The starting design was a 90-residue minibinder directed at a WYL domain-containing protein from Ohtaekwangia. It lay against the target's strands in two ways: its own strand paired with one of them, and its third and fourth helices covered neighboring side chains. All structures and outcomes here came from computation, and real binding may differ.

Target sequence: MMTFHEKLSILNIMKEARQSIELTYNKRQVVQKCQIVQVINNEYIIIRQRKSFFSNVRAFLSIDAVDDIKID

Starting binder sequence: SEEEVAKELIELIENGEFQKAIREITERGKAGEISAEVAADLFTYLLDKAGKRGENVQALAFQVSRARKEIDPDFEFKVILPPGEEAEAQ

Co-folded model of the target and the binder:
């Protein structure tokens, strides 16, 4: 089980690396093939996912609710 | 040009005029003066700066989410919070 500080550290590393990751969020939501765009106030992240060739989705998520982080 | 508009919007954000910036980004995006991707980048920058200034980032994120829908339905900005976090409630 990751501590909050470990989770925050990993998210910042993935952001800097522009690494494609998979998040388990709110225990049941799997967010595949996303990139961390920004870490906000050490509390939230903004992620992006490609929805289609011409569009992307951004999501504002609480870091507390991120349960697991995997590299794609 | 898109670059000149983006610079003006960045200045609003850097000056802490977040409500005005949201309105202006939305209007310029609806008018086609900036792309949906540029608008998304500006909103992300706005939330980052607001967080550093101690603003209510959650409330602003919901405002950004609504503004994004007005600009381009193909570029979504979702706010997904755990149960019990209800910035929109009050």

Binder residues E76, K78 and I80 made backbone hydrogen bonds with target R58 and F60. The binder's A40, D41, T44 and F77 gathered around target R58, while its L47, V57 and A61 met a hydrophobic patch formed by target I40, I46 and F60. Every replacement below was made in the binder, and each variant was compared with the parent sequence, meaning the best design up to that point.

D41L was likely a large setback. Binder D41 had formed a salt bridge with target R58, and with leucine there the model could not place the binder reliably. Leucine is similar in size to aspartate but uncharged, so the arginine probably needed its acidic partner.

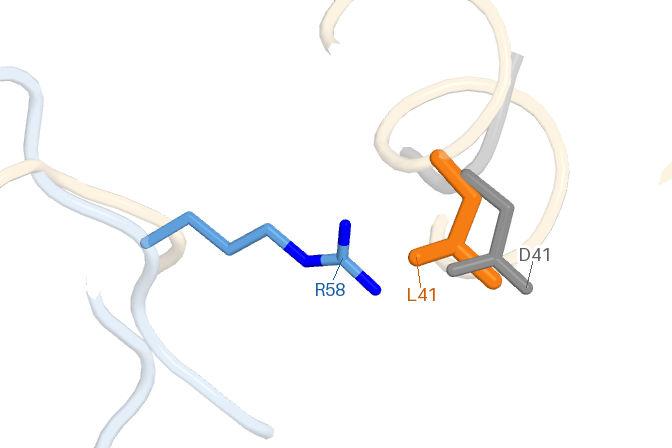
D41L overlaid on the parent's pose near target R58, with the old side chain gray, the new one orange and the target blue. In every panel, a dashed line is a polar contact in that particular model; the text counts only contacts that most of the models share.

The D48A/E76F variant was predicted to bind far less strongly than the parent sequence. Binder D48 had rested against target Q38, and E76 had touched target V57 while pairing with the backbone of target R58. The variant had no dependable binding pose, and the loss could not be assigned to either replacement.

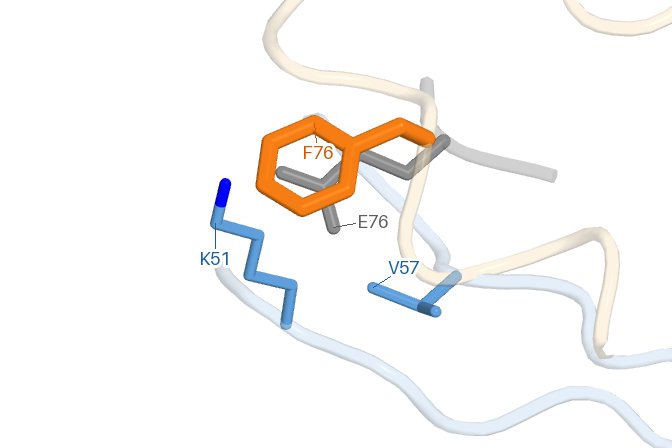
E76F overlaid on the parent's pose, with target K51 and V57.

For F75Q/P82L, the computed effect on binding was strongly unfavorable. Binder residue 75 only grazed target N56 before and after, and L82 sat against target S62 and A65 as the proline had. These contacts did not explain the result.

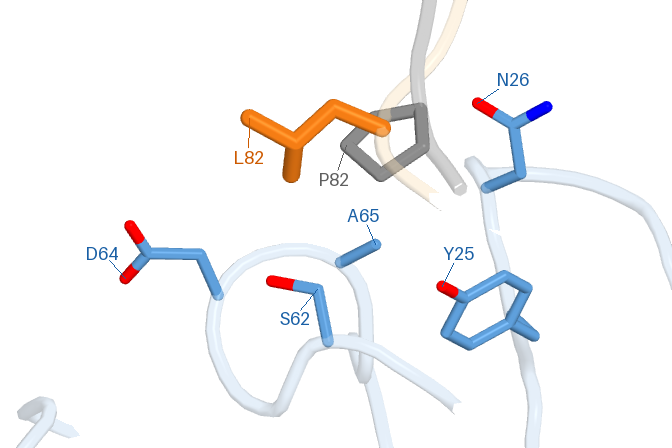
P82L among target Y25, N26, S62, D64 and A65.

Following E76L/K78V, the modelled complex was much less stable. Both binder positions had paired with the target's backbone, and K78 had also lain against target V57 and A59. No convincing arrangement emerged for the variant. Valine generally suits a strand, but that did not ensure a good fit for this pair.

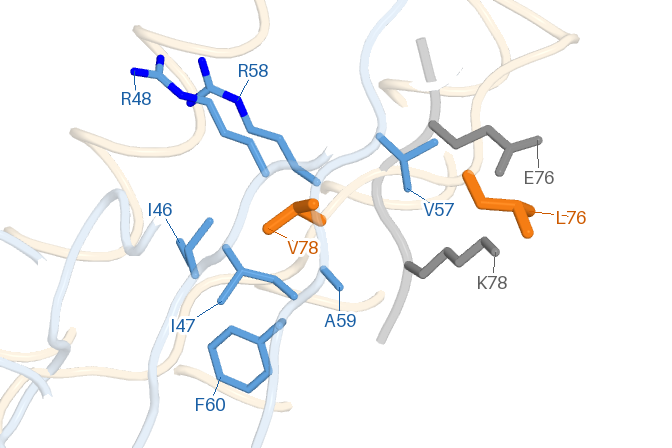
E76L/K78V overlaid on the parent's pose, with target I46, I47, R48 and V57 through F60.

After F75H, the binder was expected to hold the target more tightly. The phenylalanine had only brushed target N56, whereas histidine settled against target S55, although binder F77 lost its contact with target F60. Histidine keeps a flat ring but can also hydrogen-bond, which plausibly suited this polar stretch. F75H was carried forward into the parent sequence.

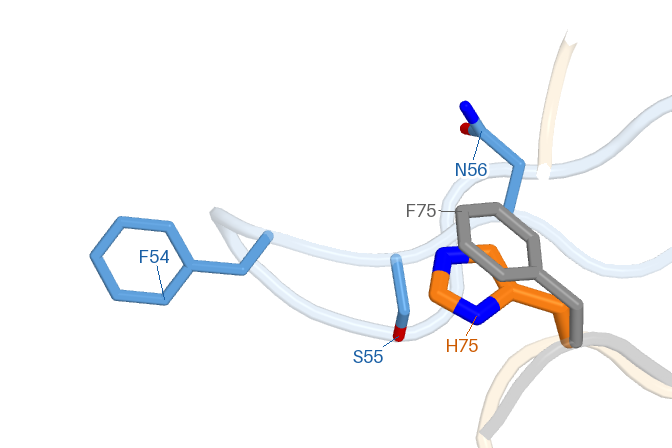
F75H beside target F54, S55 and N56.

D74N/H75G was likely a major setback. Binder D74 had made a hydrogen bond with target S55 involving the backbone, and H75 had leaned on that same serine. With both replaced, the binder's placement became uncertain. Glycine removes the ring and makes a loop more flexible, a possible cause, though the lost charge at 74 may also have mattered.

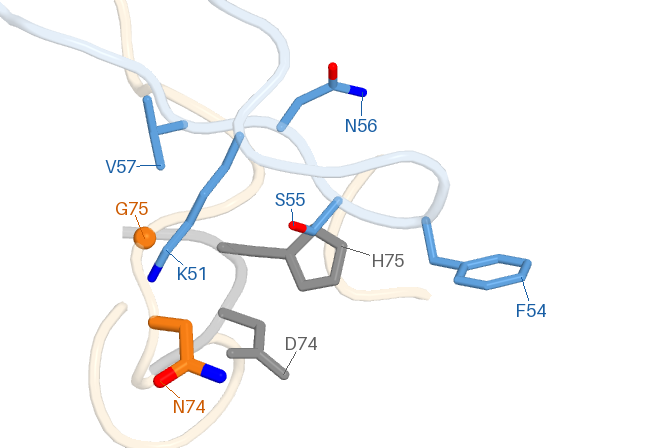
D74N/H75G overlaid on the parent's pose, with target K51 and F54 through V57.

The Q58R/P82T variant was predicted to bind more strongly than its parent. The binder's new R58 kept the glutamine's hydrogen bond to target Y44 but not its packing. T82 lay against target D64 and A65, where proline had met S62 and A65.

Nearby, binder I80 gained a backbone pairing with target S62, and L81 a backbone hydrogen bond with target N26. In exchange, I80 gave up its hydrogen bond to target Y25, and binder T44 and V79 lost their packing on target Q38 and F60, respectively. Removing proline's constraint may have let the strand pair further along, but neither replacement was tried alone. Both joined F75H in the parent sequence.

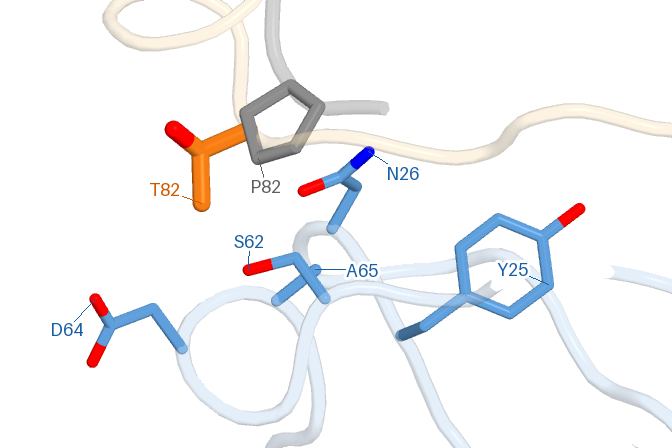
P82T with target Y25, N26, S62, D64 and A65.

For E37D/F77Y, the predicted effect on binding was neutral. In the parent, binder E37 hydrogen-bonded to target N56 and formed a salt bridge with target R58; the shorter aspartate hardly reached either. Y77 stayed against that arginine but lost the phenylalanine's contact with target I46. These losses appeared tolerable together, and the parent was retained.

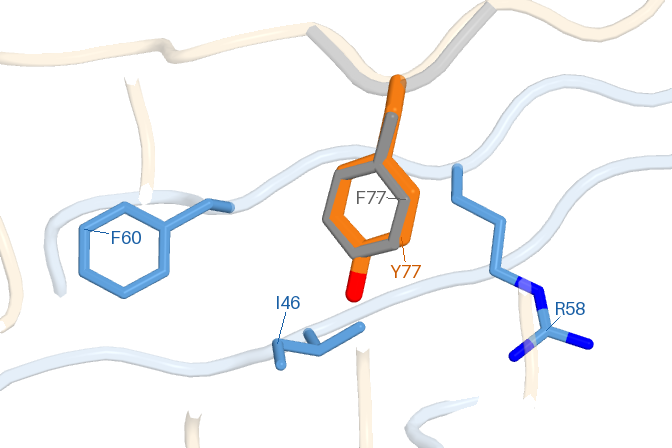
F77Y near target I46, R58 and F60.

Following G51A, the modelled complex was about equally stable. Binder residue 51 kept its backbone hydrogen bond with target N41, and the added methyl group touched that asparagine. There seemed to be room for alanine, but with no clear benefit it was not adopted.

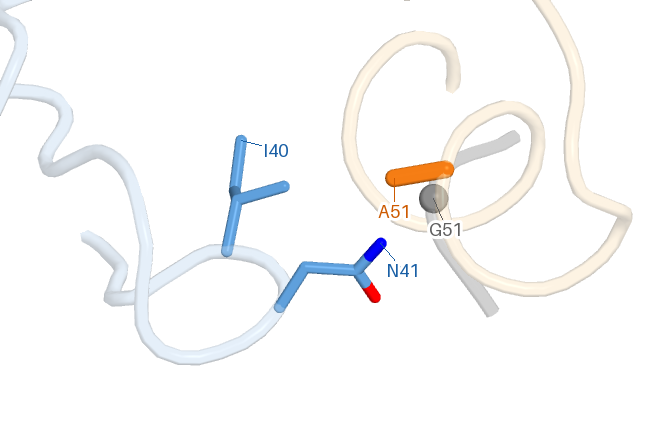
G51A next to target I40 and N41.

After A59K/A87E, the binder was expected to hold on about as tightly as the parent did. Neither binder position had a lasting contact with the target before or after, which probably explains why new charges were tolerated. Binder K78 lost its packing on target V57 at no apparent cost.

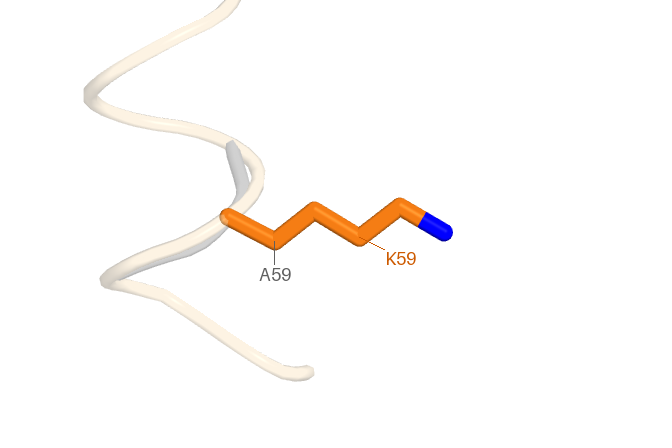
A59K, with no target residue near enough to be drawn.

H75L/L81T was likely a substantial setback. In the parent, binder H75 hydrogen-bonded to the backbone of target F54 and lay against S55 and N56. Leucine, whose side chain cannot hydrogen-bond, merely skimmed N56. Binder T81 lost the backbone bond with target N26.

Binder I80 regained its bond to target Y25, but the binder's E37, G51 and R58 lost theirs to target N56, N41 and Y44, respectively. Such scattered losses suggested that the whole interface had loosened, and either replacement could have contributed.

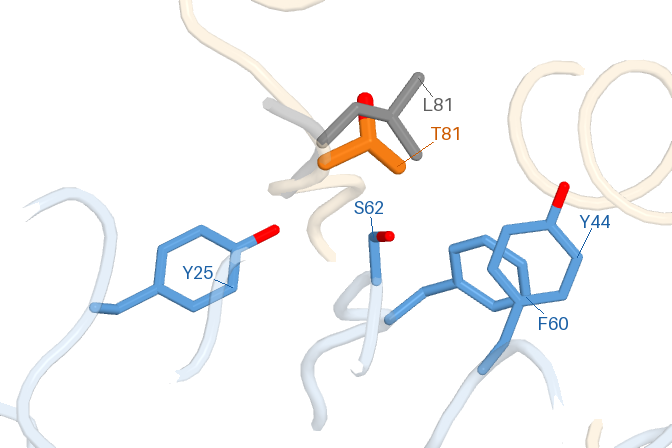
L81T with target Y25, Y44, F60 and S62.

The D41E/G51L variant was predicted to bind much more weakly than the parent sequence. Binder E41 kept the negative charge yet scarcely met target R58. L51 pressed against target I40, N41 and Y44 but lost the backbone bond with N41. The binder's A40 also lost its hydrogen bond to target R58, and D48 its contact with target Q38. The longer acid may have been misaligned, or the bulky leucine may have displaced the helix. Either way, added packing did not compensate.

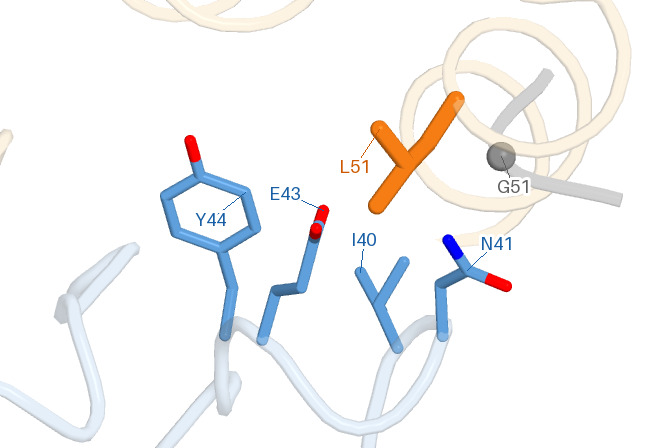
G51L beside target I40, N41, E43 and Y44.

For H75T/E76Y, the computed effect on binding was unfavorable. Binder T75 made only glancing contact with target K51 and S55, losing the histidine's hydrogen bond. Y76 kept the backbone pairing with target R58 but no longer packed on target V57. Further along, the binder's I80 traded its pairing with target S62 for the bond to Y25, T82 left target D64, and V79 returned to target F60. The strand seemed to have slipped back toward its starting arrangement.

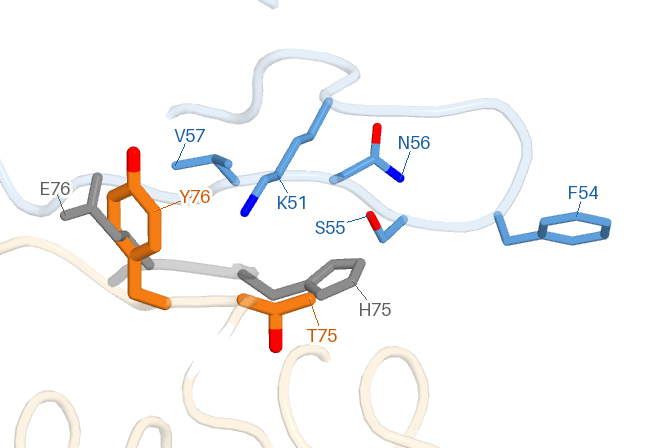
H75T/E76Y with target K51 and F54 through V57.

Following V57A, the modelled complex was about as stable as before. Alanine at binder position 57 still touched target F60, as valine had, so a smaller nonpolar side chain apparently sufficed. The parent kept its valine.

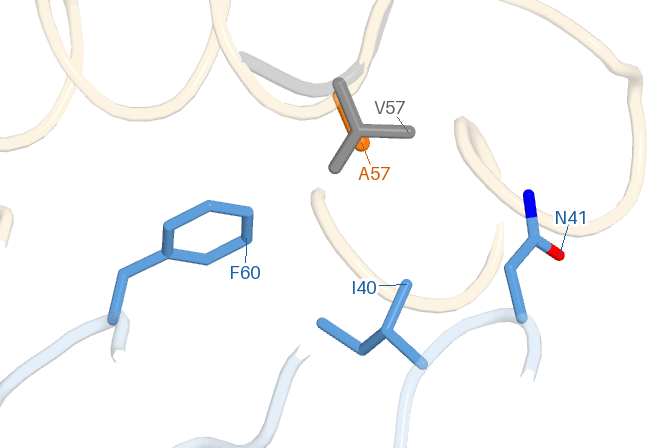
Binder V57A near target I40, N41 and F60.

After E76V, the binder was expected to hold the target more loosely. Valine preserved the backbone pairing with target R58 but lost the glutamate's packing on target V57. Again binder I80 exchanged its bond with target S62 for one with Y25, and T82 lost target D64. Renewed contacts from binder F77 and V79 to target F60 did not make up the difference. This single replacement showed that position 76 mattered in its own right, perhaps because a flexible, polar side chain let the strand seat better.

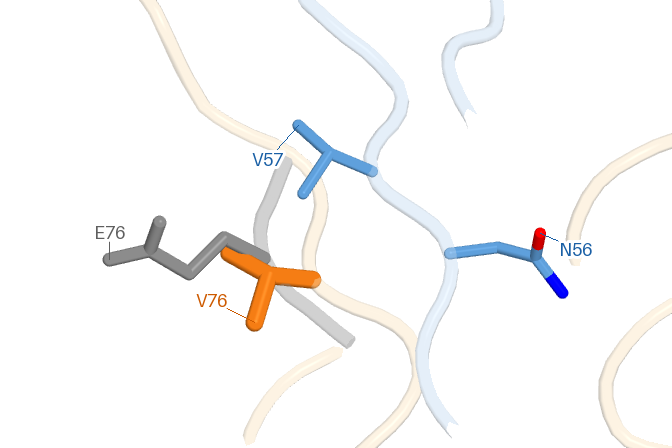
E76V beside target N56 and V57.

K78M was likely a wash. Methionine retained the backbone bonds with target R58 and F60 and the packing on target A59, giving up only target V57. Like lysine it is long and unbranched, so the positive charge appeared dispensable. The parent was unchanged.

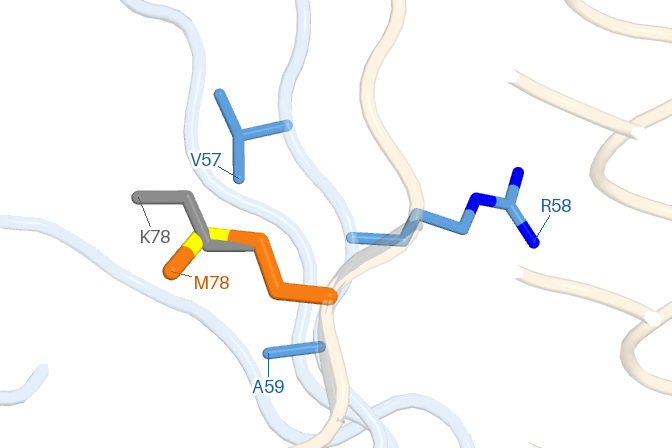
K78M along target V57, R58 and A59.

The T44V/E85F variant was predicted to bind less strongly than its parent. Valine resembles threonine in shape but lacks the hydroxyl: binder V44 packed on target V37, Q38 and I46 and lost the hydrogen bond to target R58. Binder E85 had hydrogen-bonded to target S62 while sitting near the like-charged D64, whereas F85 made no persistent contact.

The binder's A40, R58 and I80 also lost bonds to target R58, Y44 and S62, respectively. Its V79 and L81 gained packing on target F60, and I80 bonded to target Y25 again. Taken together, the lost hydrogen bonds probably outweighed the extra nonpolar contact and any relief of charge repulsion.

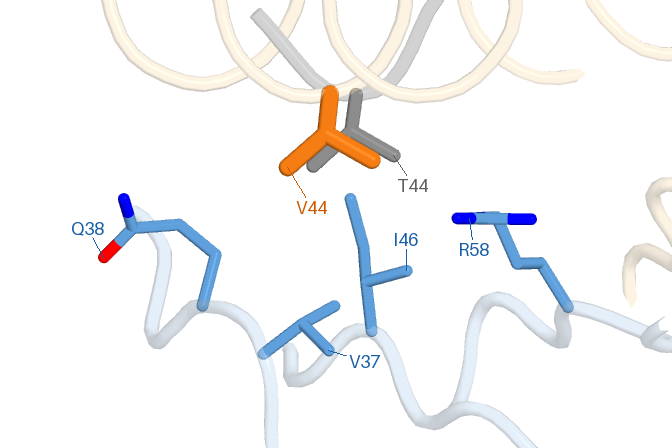
T44V among target V37, Q38, I46 and R58.

The best design overall was F75H/Q58R/P82T. It was predicted to bind far better than the starting design, with a confidently modelled interface.

Final binder sequence: SEEEVAKELIELIENGEFQKAIREITERGKAGEISAEVAADLFTYLLDKAGKRGENVRALAFQVSRARKEIDPDHEFKVILTPGEEAEAQ

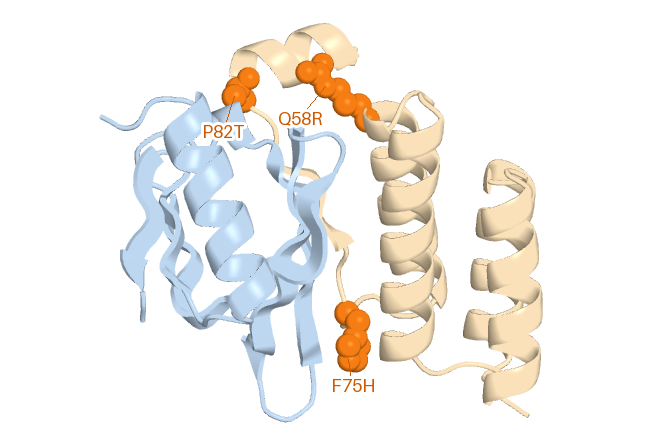
The final complex, with the target pale blue, the binder pale orange and side chains that differ from the start as orange spheres.

The predictions favored a binder that surrounded target R58 with well-placed polar groups, above all aspartate at 41, probably helped by the hydroxyl of T44. They also favored backbone pairing from binder 76, 78 and 80 along target R58, F60 and S62, with glutamate at 76 and a long side chain, lysine or methionine, at 78. Histidine suited position 75, facing target F54 through N56. Arginine at binder 58 and threonine at 82 were favored as a pair.

Nonpolar binder residues at 47, 57, 61 and 77 covered target I46 and F60, with some latitude at 57 and 77. Position 51 accepted glycine or alanine, while 59 and 87 tolerated charges. The changes to avoid, on these predictions, were removing the acid at 41, putting hydrophobic residues at 76 and, less certainly, lengthening 41, adding bulk at 51 or giving up the histidine at 75. Extra hydrophobic contact was not favored when it came at the expense of the interface's hydrogen bonds.